# Antibody design against a bacterial HicB family antitoxin

This site asks an antibody to satisfy several kinds of chemistry at once. A helix mixes acidic side chains with aromatic ones, a glycine-rich loop offers exposed backbone, and a proline-rich stretch presents nonpolar rings beside charged groups. The target is a HicB family antitoxin from a bacterial type II toxin-antitoxin system.

Target sequence: MRESDRYVKVVSWSEEDGCYVGMAPGLFSGGCHGDDQQAVFDELVQIVEEWIAHFNSRGEPLPPPTSGRIEQLLHLPAAE

Starting antibody Fv: VH: DVQLQESGPSLVKPSQTLSLTCSVTGDSITKLQWSWIRKFPGNRLEYMGYVGKKGYTYYNPSLKSRISITRDTSKNQYYLDLNSVTTEDTATYYCANLELFYWGQGTLVTVSA VL: DIVLTQSPATLSVTPGNSVSLSCRASQSVLHVLHWYQQKSHESPRLLIKFASIRSSGIPSRFSGSGSGTDFTLSINSVETEDFGMYFCQQGLQLPLTFGGGTKLEIK

Co-folded model of the target and the binder:
């Protein structure tokens, strides 16, 4: 299990961009884009790993894990 | 160490295009999102948008069709173009990476006839 | 857009005393709330990220707390170098937004 596994990663279709968008809610607001859903997810994993490595190299703590907190992260209507 | 430096004209006339360059050293702009933010007189900060991985962009709807953010990965630079400026666009403009929390020093652009 | 409301707008303090600055969000930003210090003619300096994580090199007298919609930046035993503007910023939803700021000034 990798440290990046503790952070939820979401890939969804964007009507506005006409492609898939990968995001990591609770870490940062940007993401990655592409036409292949699986490839976008693989890229998103790599982005989160690099981001984690950056802060680990600075000796800084990481934000709280987000795995298991999907409703809170996505502000889902059903949780409302 | 990572440094971001804004450059461009400090005075722009109304109706023209405000064009700025951010030069990045110490890290590659091919990763993550690279943003422009501006601070108006009176200390209000506005997020303008980003250019990100593979050249995808996000623009604040408040700036809609007036804004363009582009990049040149061979120069490790990214750019802001803001069209049809008015005196209300007078602000200090910052380039930044808000995932890694890097900020440039800022450049004041005055829009005046 | 998520509105961040900072209070008070101005805070006068004698060096050595402690202060708390408030930032309230119009909707939950979870823990994705960052605090910056900005002095005249300088760029923002990150103090606290993700509500409570002190950035590298920031003195321990700075601390952050809160989640959801209510956040606090605390400065224990204010020093003269701490005077300036303080902004909160939410990083959860685009467009990213900033609070209106709190000016910390010498009493």
């Amino acid at each position: 299990m990798r440290e990046s596994d503790r952070y939820v990663k979401v890939v969804s279709w964007s009507e506005e961009d006409g492609c898939y968008v990968g995001m990591a809610p609770g870490l940062f607001s940007g993401g990655c884009h592409g036409d292949d859903q699986q490839a976008v997810f693989d890229e998103l994993v790599q982005i989160v790993e690099e981001w984690i490595a950056h802060f680990n190299s600075r000796g800084e703590p990481l934000p709280p894990p987000t795995s298991g907190r999907i409703e809170q992260l996505l502000h889902l209507p059903a949780a409302e | 160490d990572v440094q971001l430096q804004e450059s461009g004209p400090s005075l722009v006339k109304p109706s023209q295009t405000l064009s700025l360059t951010c030069s990045v050293t110490g890290d590659s702009i091919t990763k993550l999102q690279w943003s422009w933010i501006r601070k108006f007189p009176g200390n209000r900060l506005e997020y303008m948008g980003y250019v990100g991985k593979k050249g995808y962009t996000y623009y604040n709807p408040s700036l809609k069709s007036r804004i363009s953010i582009t990049r040149d990965t061979s120069k490790n630079q990214y750019y802001l173009d803001l069209n049809s400026v008015t005196t209300e666009d007078t602000a200090t403009y910052y380039c930044a990476n808000l995932e890694l929390f890097y900020w440039g020093q800022g450049t004041l652009v005055t829009v005046s006839a | 857009d998520i509105v961040l409301t900072q209070s008070p707008a101005t805070l006068s303090v004698t060096p050595g005393n402690s202060v708390s600055l408030s930032c309230r969000a119009s909707q939950s930003v979870l823990h994705v709330l960052h605090w910056y210090q900005q002095k005249s003619h300088e760029s923002p300096r990150l103090l606290i990220k993700f509500a409570s994580i002190r950035s590298s090199g920031i003195p321990s007298r700075f601390s952050g707390s809160g989640s959801g919609t209510d956040f606090t930046l605390s400065i224990n035993s204010v020093e003269t170098e701490d005077f300036g503007m303080y902004f909160c910023q939410q990083g959860l939803q685009l467009p990213l937004t900033f609070g209106g700021g709190t000016k910390l000034e010498i009493k």

All structures and effects here are computed predictions, and real binding may differ. Antibody residues are labelled HC (heavy chain) or LC (light chain), numbered sequentially along each chain; unlabelled residues belong to the target. Each step is made on, and compared with, the template, meaning the best design so far.

## HC CDR2 at the strand and helix

Step 1 puts glutamine in place of HC Tyr50, which grazes Gly30, Gly31 and His33, and arginine in place of HC Tyr56, which packs against Cys19 and His33. The pair is expected to reduce affinity. HC Gln50 only brushes Gly30, while HC Arg56 packs on His33 and hydrogen-bonds to its backbone but misses Cys19. The new bond may not repay the loss of aromatic surface.

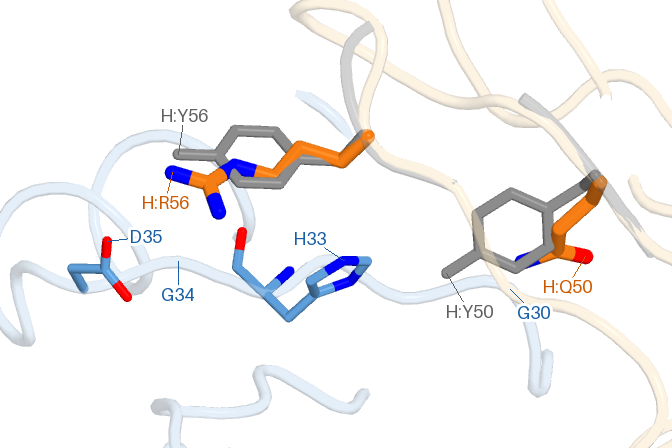
HC Tyr50 to glutamine and HC Tyr56 to arginine near Gly30 and His33, with the old binder laid onto the new pose (old side chains gray, new orange, target blue). In every panel, a dashed line is a polar contact in that particular model; the text counts only contacts that most of the models share.

Step 2 tries arginine in place of HC Lys53, which lies against Glu43 and forms a salt bridge with it. Affinity is expected to rise, and this design becomes the template. Arginine keeps both interactions and also reaches Ile47. Its longer side chain and flat guanidinium group probably suit a helix face where acidic and nonpolar residues are neighbors.

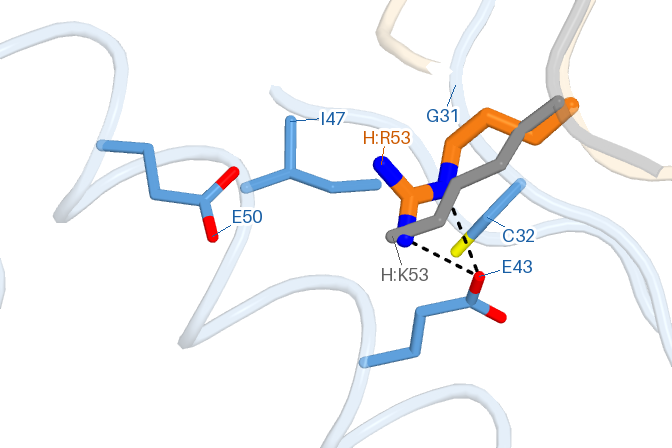
HC Lys53 to arginine, with Glu43, Ile47 and Glu50.

## HC CDR3 and LC CDR2 around the aromatic patch

Step 3 combines serine in place of HC Tyr102, barely in contact with His54, and arginine in place of LC Phe50, which rests on Leu27, Trp51 and Pro63. A large loss of affinity is predicted. The complex has no reliable pose from which to read contacts. Placing a charge among those nonpolar residues is a plausible cause, though the serine may contribute.

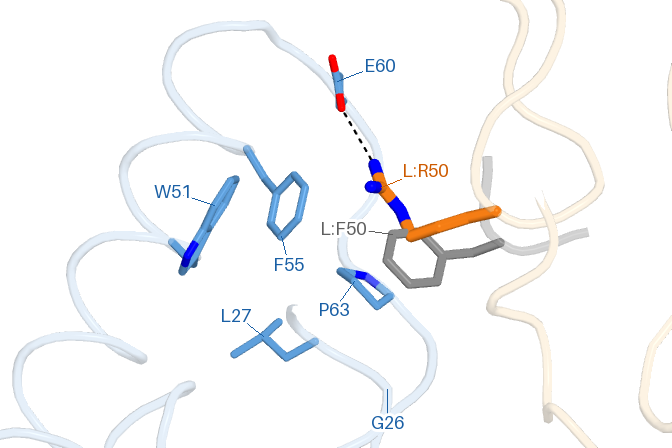
LC Phe50 to arginine, with Leu27, Trp51 and Pro63.

In step 4, isoleucine goes in place of HC Leu100, which packs on His54 and Phe55, and lysine in place of HC Tyr102, at the edge of His54. This is expected to reduce affinity sharply. Isoleucine retains the packing partners, but HC Lys102 sits close to Arg58. Repulsion between the positive charges may be responsible, although the branched isoleucine could also fit less well.

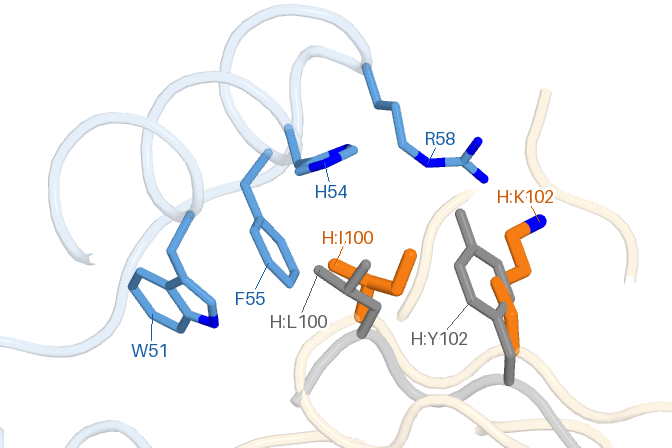
HC Leu100 to isoleucine and HC Tyr102 to lysine, with His54, Phe55 and Arg58.

Step 5 uses serine in place of HC Leu100, the partner of His54 and Phe55, and aspartate in place of LC Gly91, which skims Phe28 and Ser29. Predicted affinity falls steeply. HC Ser100 hydrogen-bonds to His54 and, through its backbone, to Arg58, but leaves Phe55. LC Asp91 hydrogen-bonds to Ser29. These polar gains probably cannot offset the lost nonpolar packing and the cost of fitting a charge where glycine sat.

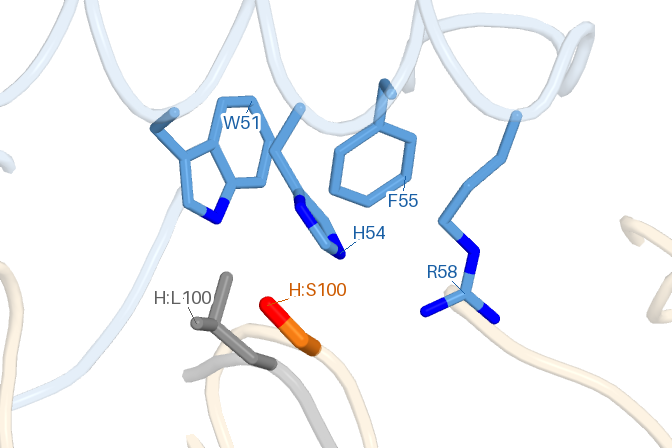
HC Leu100 to serine, with His54, Phe55 and Arg58.

Step 6 introduces arginine in place of LC Ile53, which packs against Pro61. This mutation alone is expected to reduce affinity greatly. No dependable pose emerges, so the reason is uncertain, but a proline ring likely favors a compact nonpolar partner over a long, charged one.

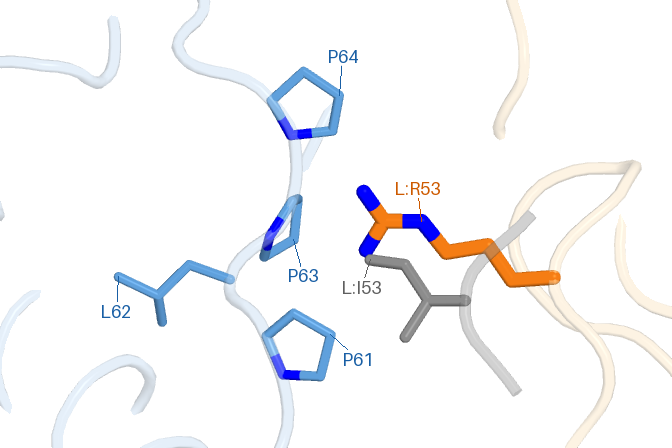
LC Ile53 to arginine, with Pro61, Pro63 and Pro64.

## The LC loops and the target's C-terminal stretch

Step 7 places aspartate in place of LC Leu30, which contacts Leu76 in the template. Expected affinity is essentially unchanged, and the template stays. The aspartate forms a salt bridge with Arg69 and lies against Leu73. An ion pair here seems to be worth about as much as the packing it replaces.

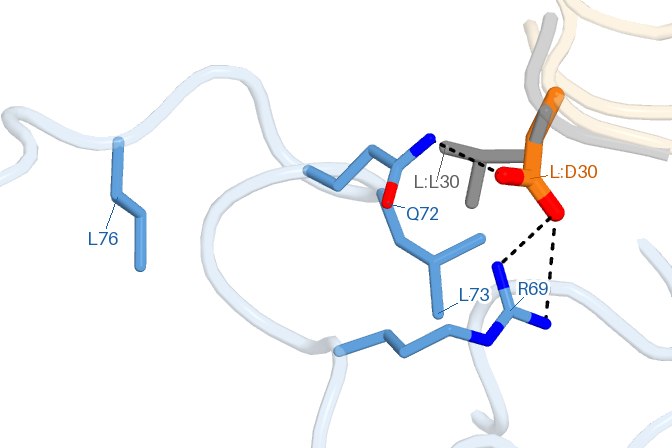
LC Leu30 to aspartate, with Arg69, Leu73 and Leu76.

Step 8 pairs methionine in place of LC Leu30, beside Leu76, with serine in place of LC Phe50, the ring against Leu27, Trp51 and Pro63. The prediction is weaker binding. Methionine shifts to Gln72 and Leu73, while serine keeps only Pro63. Since LC position 30 tolerates even aspartate, the missing ring is the likelier cause.

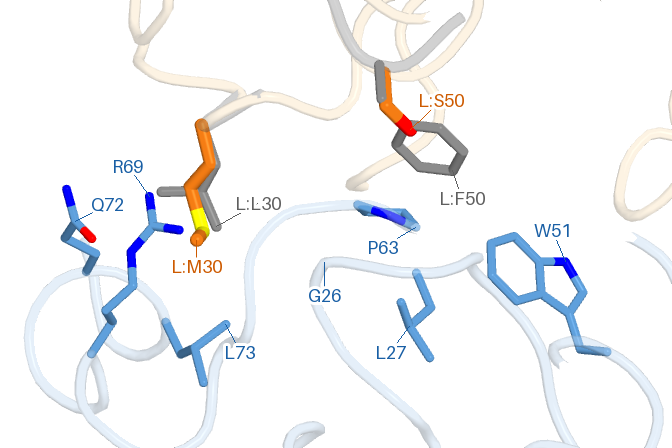
LC Leu30 to methionine and LC Phe50 to serine, with Leu27, Trp51, Pro63, Gln72 and Leu73.

Step 9 has tyrosine in place of LC Gln93, which lightly touches Ser29, Pro77 and Ala78. It is expected to reduce affinity. The ring merely brushes Leu76 and Pro77, and HC Lys54 loses a hydrogen bond to the His33 backbone. The added bulk seems to find no pocket, though the contacts do not clearly explain the decline.

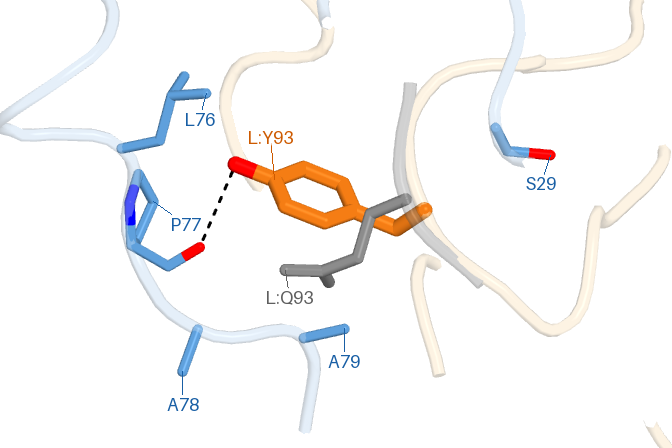
LC Gln93 to tyrosine, with Ser29, Leu76 and Pro77.

## The rim near Glu60 and His33

Step 10 sets aspartate in place of LC Ser56, which lies against Glu60. Lower affinity is expected. The aspartate gains a salt bridge with Arg58 and a backbone hydrogen bond to Glu60, but HC Arg53 separates from Glu43 and HC Leu100 from Phe55. The local gain may come with a shift in pose that costs more elsewhere.

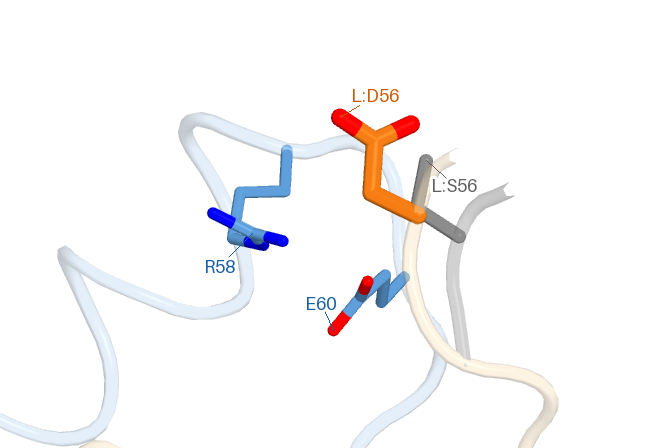
LC Ser56 to aspartate, with Arg58 and Glu60.

Step 11 brings histidine in place of HC Tyr56, which covers Cys19 and His33, and valine in place of LC Leu92, loosely adjoining Gly26, Ser29 and Leu76. Together they are expected to reduce affinity. Histidine keeps His33 but not Cys19, and the valine backbone hydrogen-bonds to Ser29. The smaller ring may cover the strand less well, although its effect is not isolated.

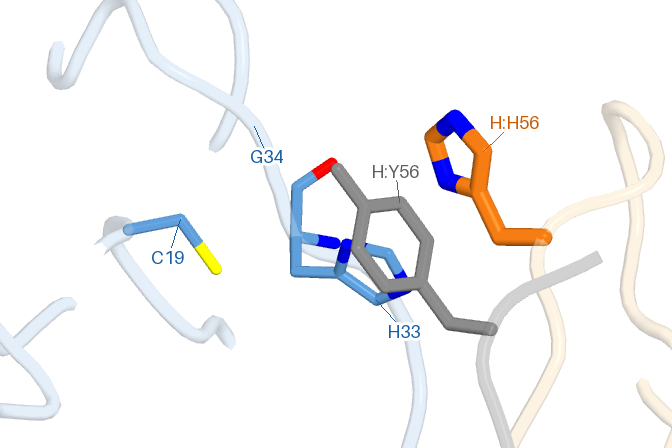
HC Tyr56 to histidine, with Cys19, His33 and Gly34.

## The Gly26 to Gly31 loop and the neighboring helix

Step 12 tests tyrosine in place of LC Phe50, against Leu27, Trp51 and Pro63, with histidine in place of LC Leu92, near Gly26, Ser29 and Leu76. Predicted affinity holds about level, so neither is kept. Tyrosine preserves the packing and hydrogen-bonds to the Leu27 backbone, while histidine just grazes Ser29. Alongside steps 3 and 8, this suggests that the aromatic ring is what matters at LC position 50.

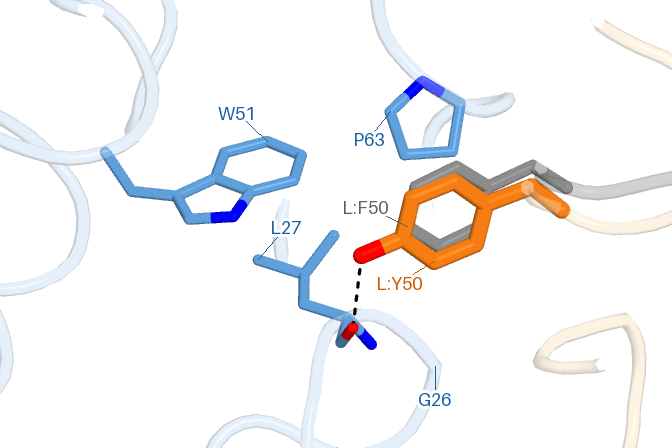
LC Phe50 to tyrosine, with Leu27, Trp51 and Pro63.

Step 13 puts phenylalanine in place of HC Leu32, which scarcely reaches Ile47, and aspartate in place of LC Leu96, which scarcely reaches Ser29. The pair is expected to enhance affinity, and both enter the template. HC Phe32 packs on Ile47, Glu50 and Trp51, and LC Asp96 hydrogen-bonds to Ser29. Each seems to turn a marginal contact into a useful one, but their shares cannot be separated.

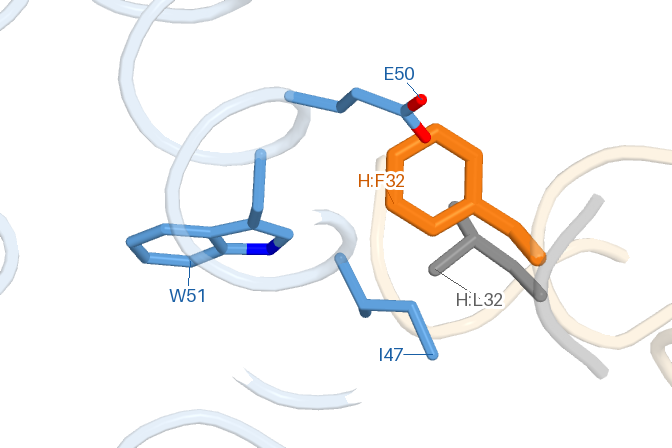
HC Leu32 to phenylalanine, with Ile47, Glu50 and Trp51.

Step 14 takes arginine in place of HC Tyr56, packed on His33, and threonine in place of LC Gly91, whose backbone now hydrogen-bonds to that of Ser29. Expected affinity drops. Arginine still meets His33, but the backbone bond disappears, HC Phe32 leaves Glu50 and Trp51, and HC Arg53 loses a salt bridge with Glu50. A branched residue may crowd the loop, though the arginine also appears in the unfavorable step 1.

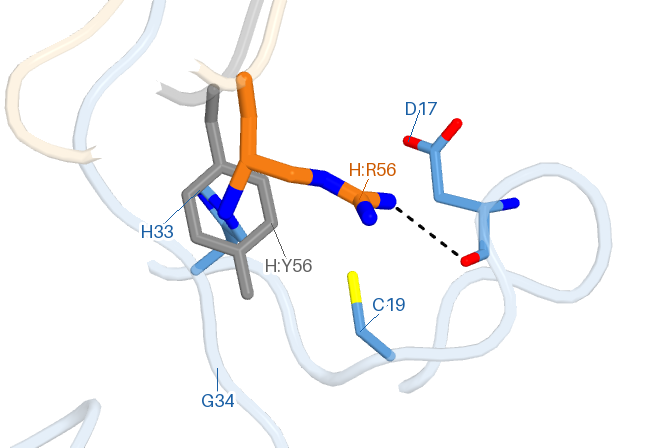
HC Tyr56 to arginine, with Cys19, His33 and Gly34.

Step 15 tries glutamate in place of LC Leu92, which now packs on Leu76. No appreciable change in affinity is expected, and leucine stays. Glutamate trades that packing for a hydrogen bond to the Gly26 backbone, apparently an even exchange.

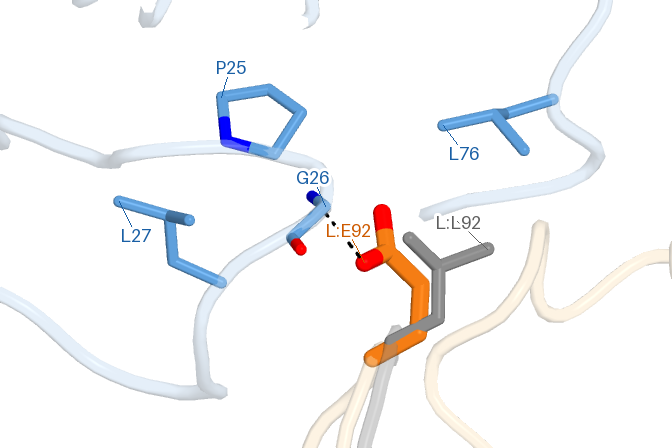
LC Leu92 to glutamate, with Gly26 and Leu76.

Step 16 combines histidine in place of HC Tyr50, now against Gly30, with methionine in place of HC Glu99, which packs on Phe28 and hydrogen-bonds through its backbone to Trp51. This is expected to enhance affinity, making it the new template. Histidine has no stable target contact, methionine keeps the glutamate's interactions, and HC Arg53 and HC Lys54 gain packing on Glu43. Removing a charge from aromatic surroundings plausibly helps, but neither mutation is tested alone.

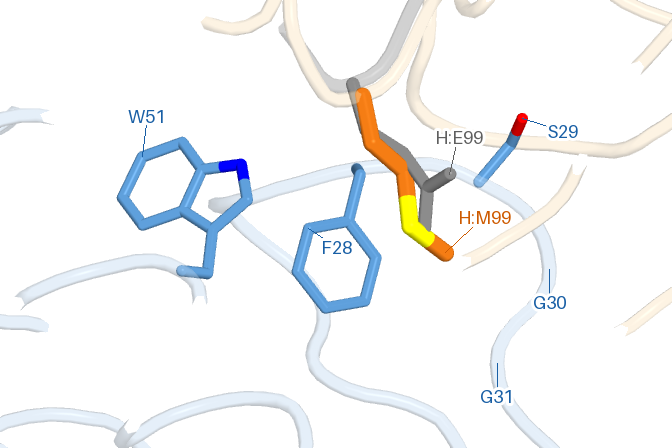
HC Glu99 to methionine, with Phe28 and Trp51.

Step 17 has serine in place of HC Leu100, against His54 and Phe55, and methionine in place of LC Gly91, backbone-bonded to Ser29. The combination is expected to reduce affinity. Methionine preserves that bond and adds packing on Phe28, while serine keeps His54 but loses Phe55. As in step 5, serine may be too small and polar for this patch, though both steps also replace the glycine.

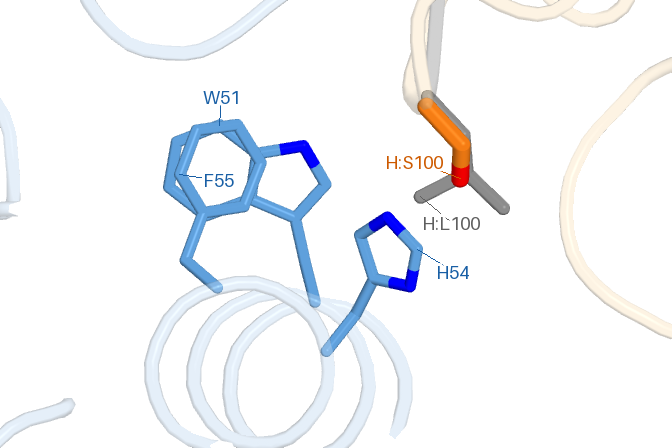
HC Leu100 to serine, with Trp51, His54 and Phe55.

## The resulting interface

The best design comes from step 16 and carries HC Phe32, HC His50, HC Arg53, HC Met99 and LC Asp96. Its modelled interface is confident, and its expected affinity is far above that of the starting antibody.

Final sequence: VH: DVQLQESGPSLVKPSQTLSLTCSVTGDSITKFQWSWIRKFPGNRLEYMGHVGRKGYTYYNPSLKSRISITRDTSKNQYYLDLNSVTTEDTATYYCANLMLFYWGQGTLVTVSA VL: DIVLTQSPATLSVTPGNSVSLSCRASQSVLHVLHWYQQKSHESPRLLIKFASIRSSGIPSRFSGSGSGTDFTLSINSVETEDFGMYFCQQGLQLPDTFGGGTKLEIK

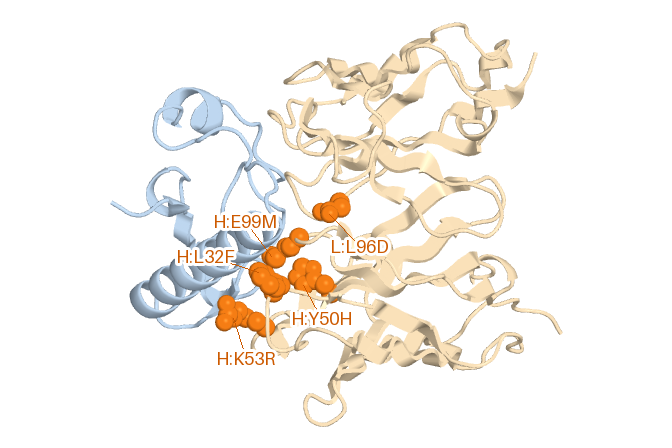
The whole final complex, target pale blue and binder pale orange, with side chains that differ from the start as orange spheres.

The predictions favor a nonpolar center: an aromatic ring at LC position 50 against Leu27, Trp51 and Pro63, LC Ile53 on Pro61, and HC Leu100 and HC Phe101 on Phe55. HC Phe32 and HC Met99 extend this cover over Trp51 and Phe28, though each arrives with a second mutation.

Around that center, they favor HC Arg53 bridging Glu43 and Glu50, supported by HC Lys54, and tyrosine at HC position 56 over His33. The glycine-rich loop takes hydrogen bonds from HC Gln33, LC His31, LC Asp96 and the backbone of LC Gly91. LC positions 30 and 92 accept either leucine or an acidic residue.

The predictions argue against arginine on the nonpolar patch, serine replacing its large side chains, positive charge near Arg58, and extra bulk at LC positions 91 and 93. A new salt bridge or hydrogen bond is not enough by itself to raise expected affinity, especially when it displaces established contacts.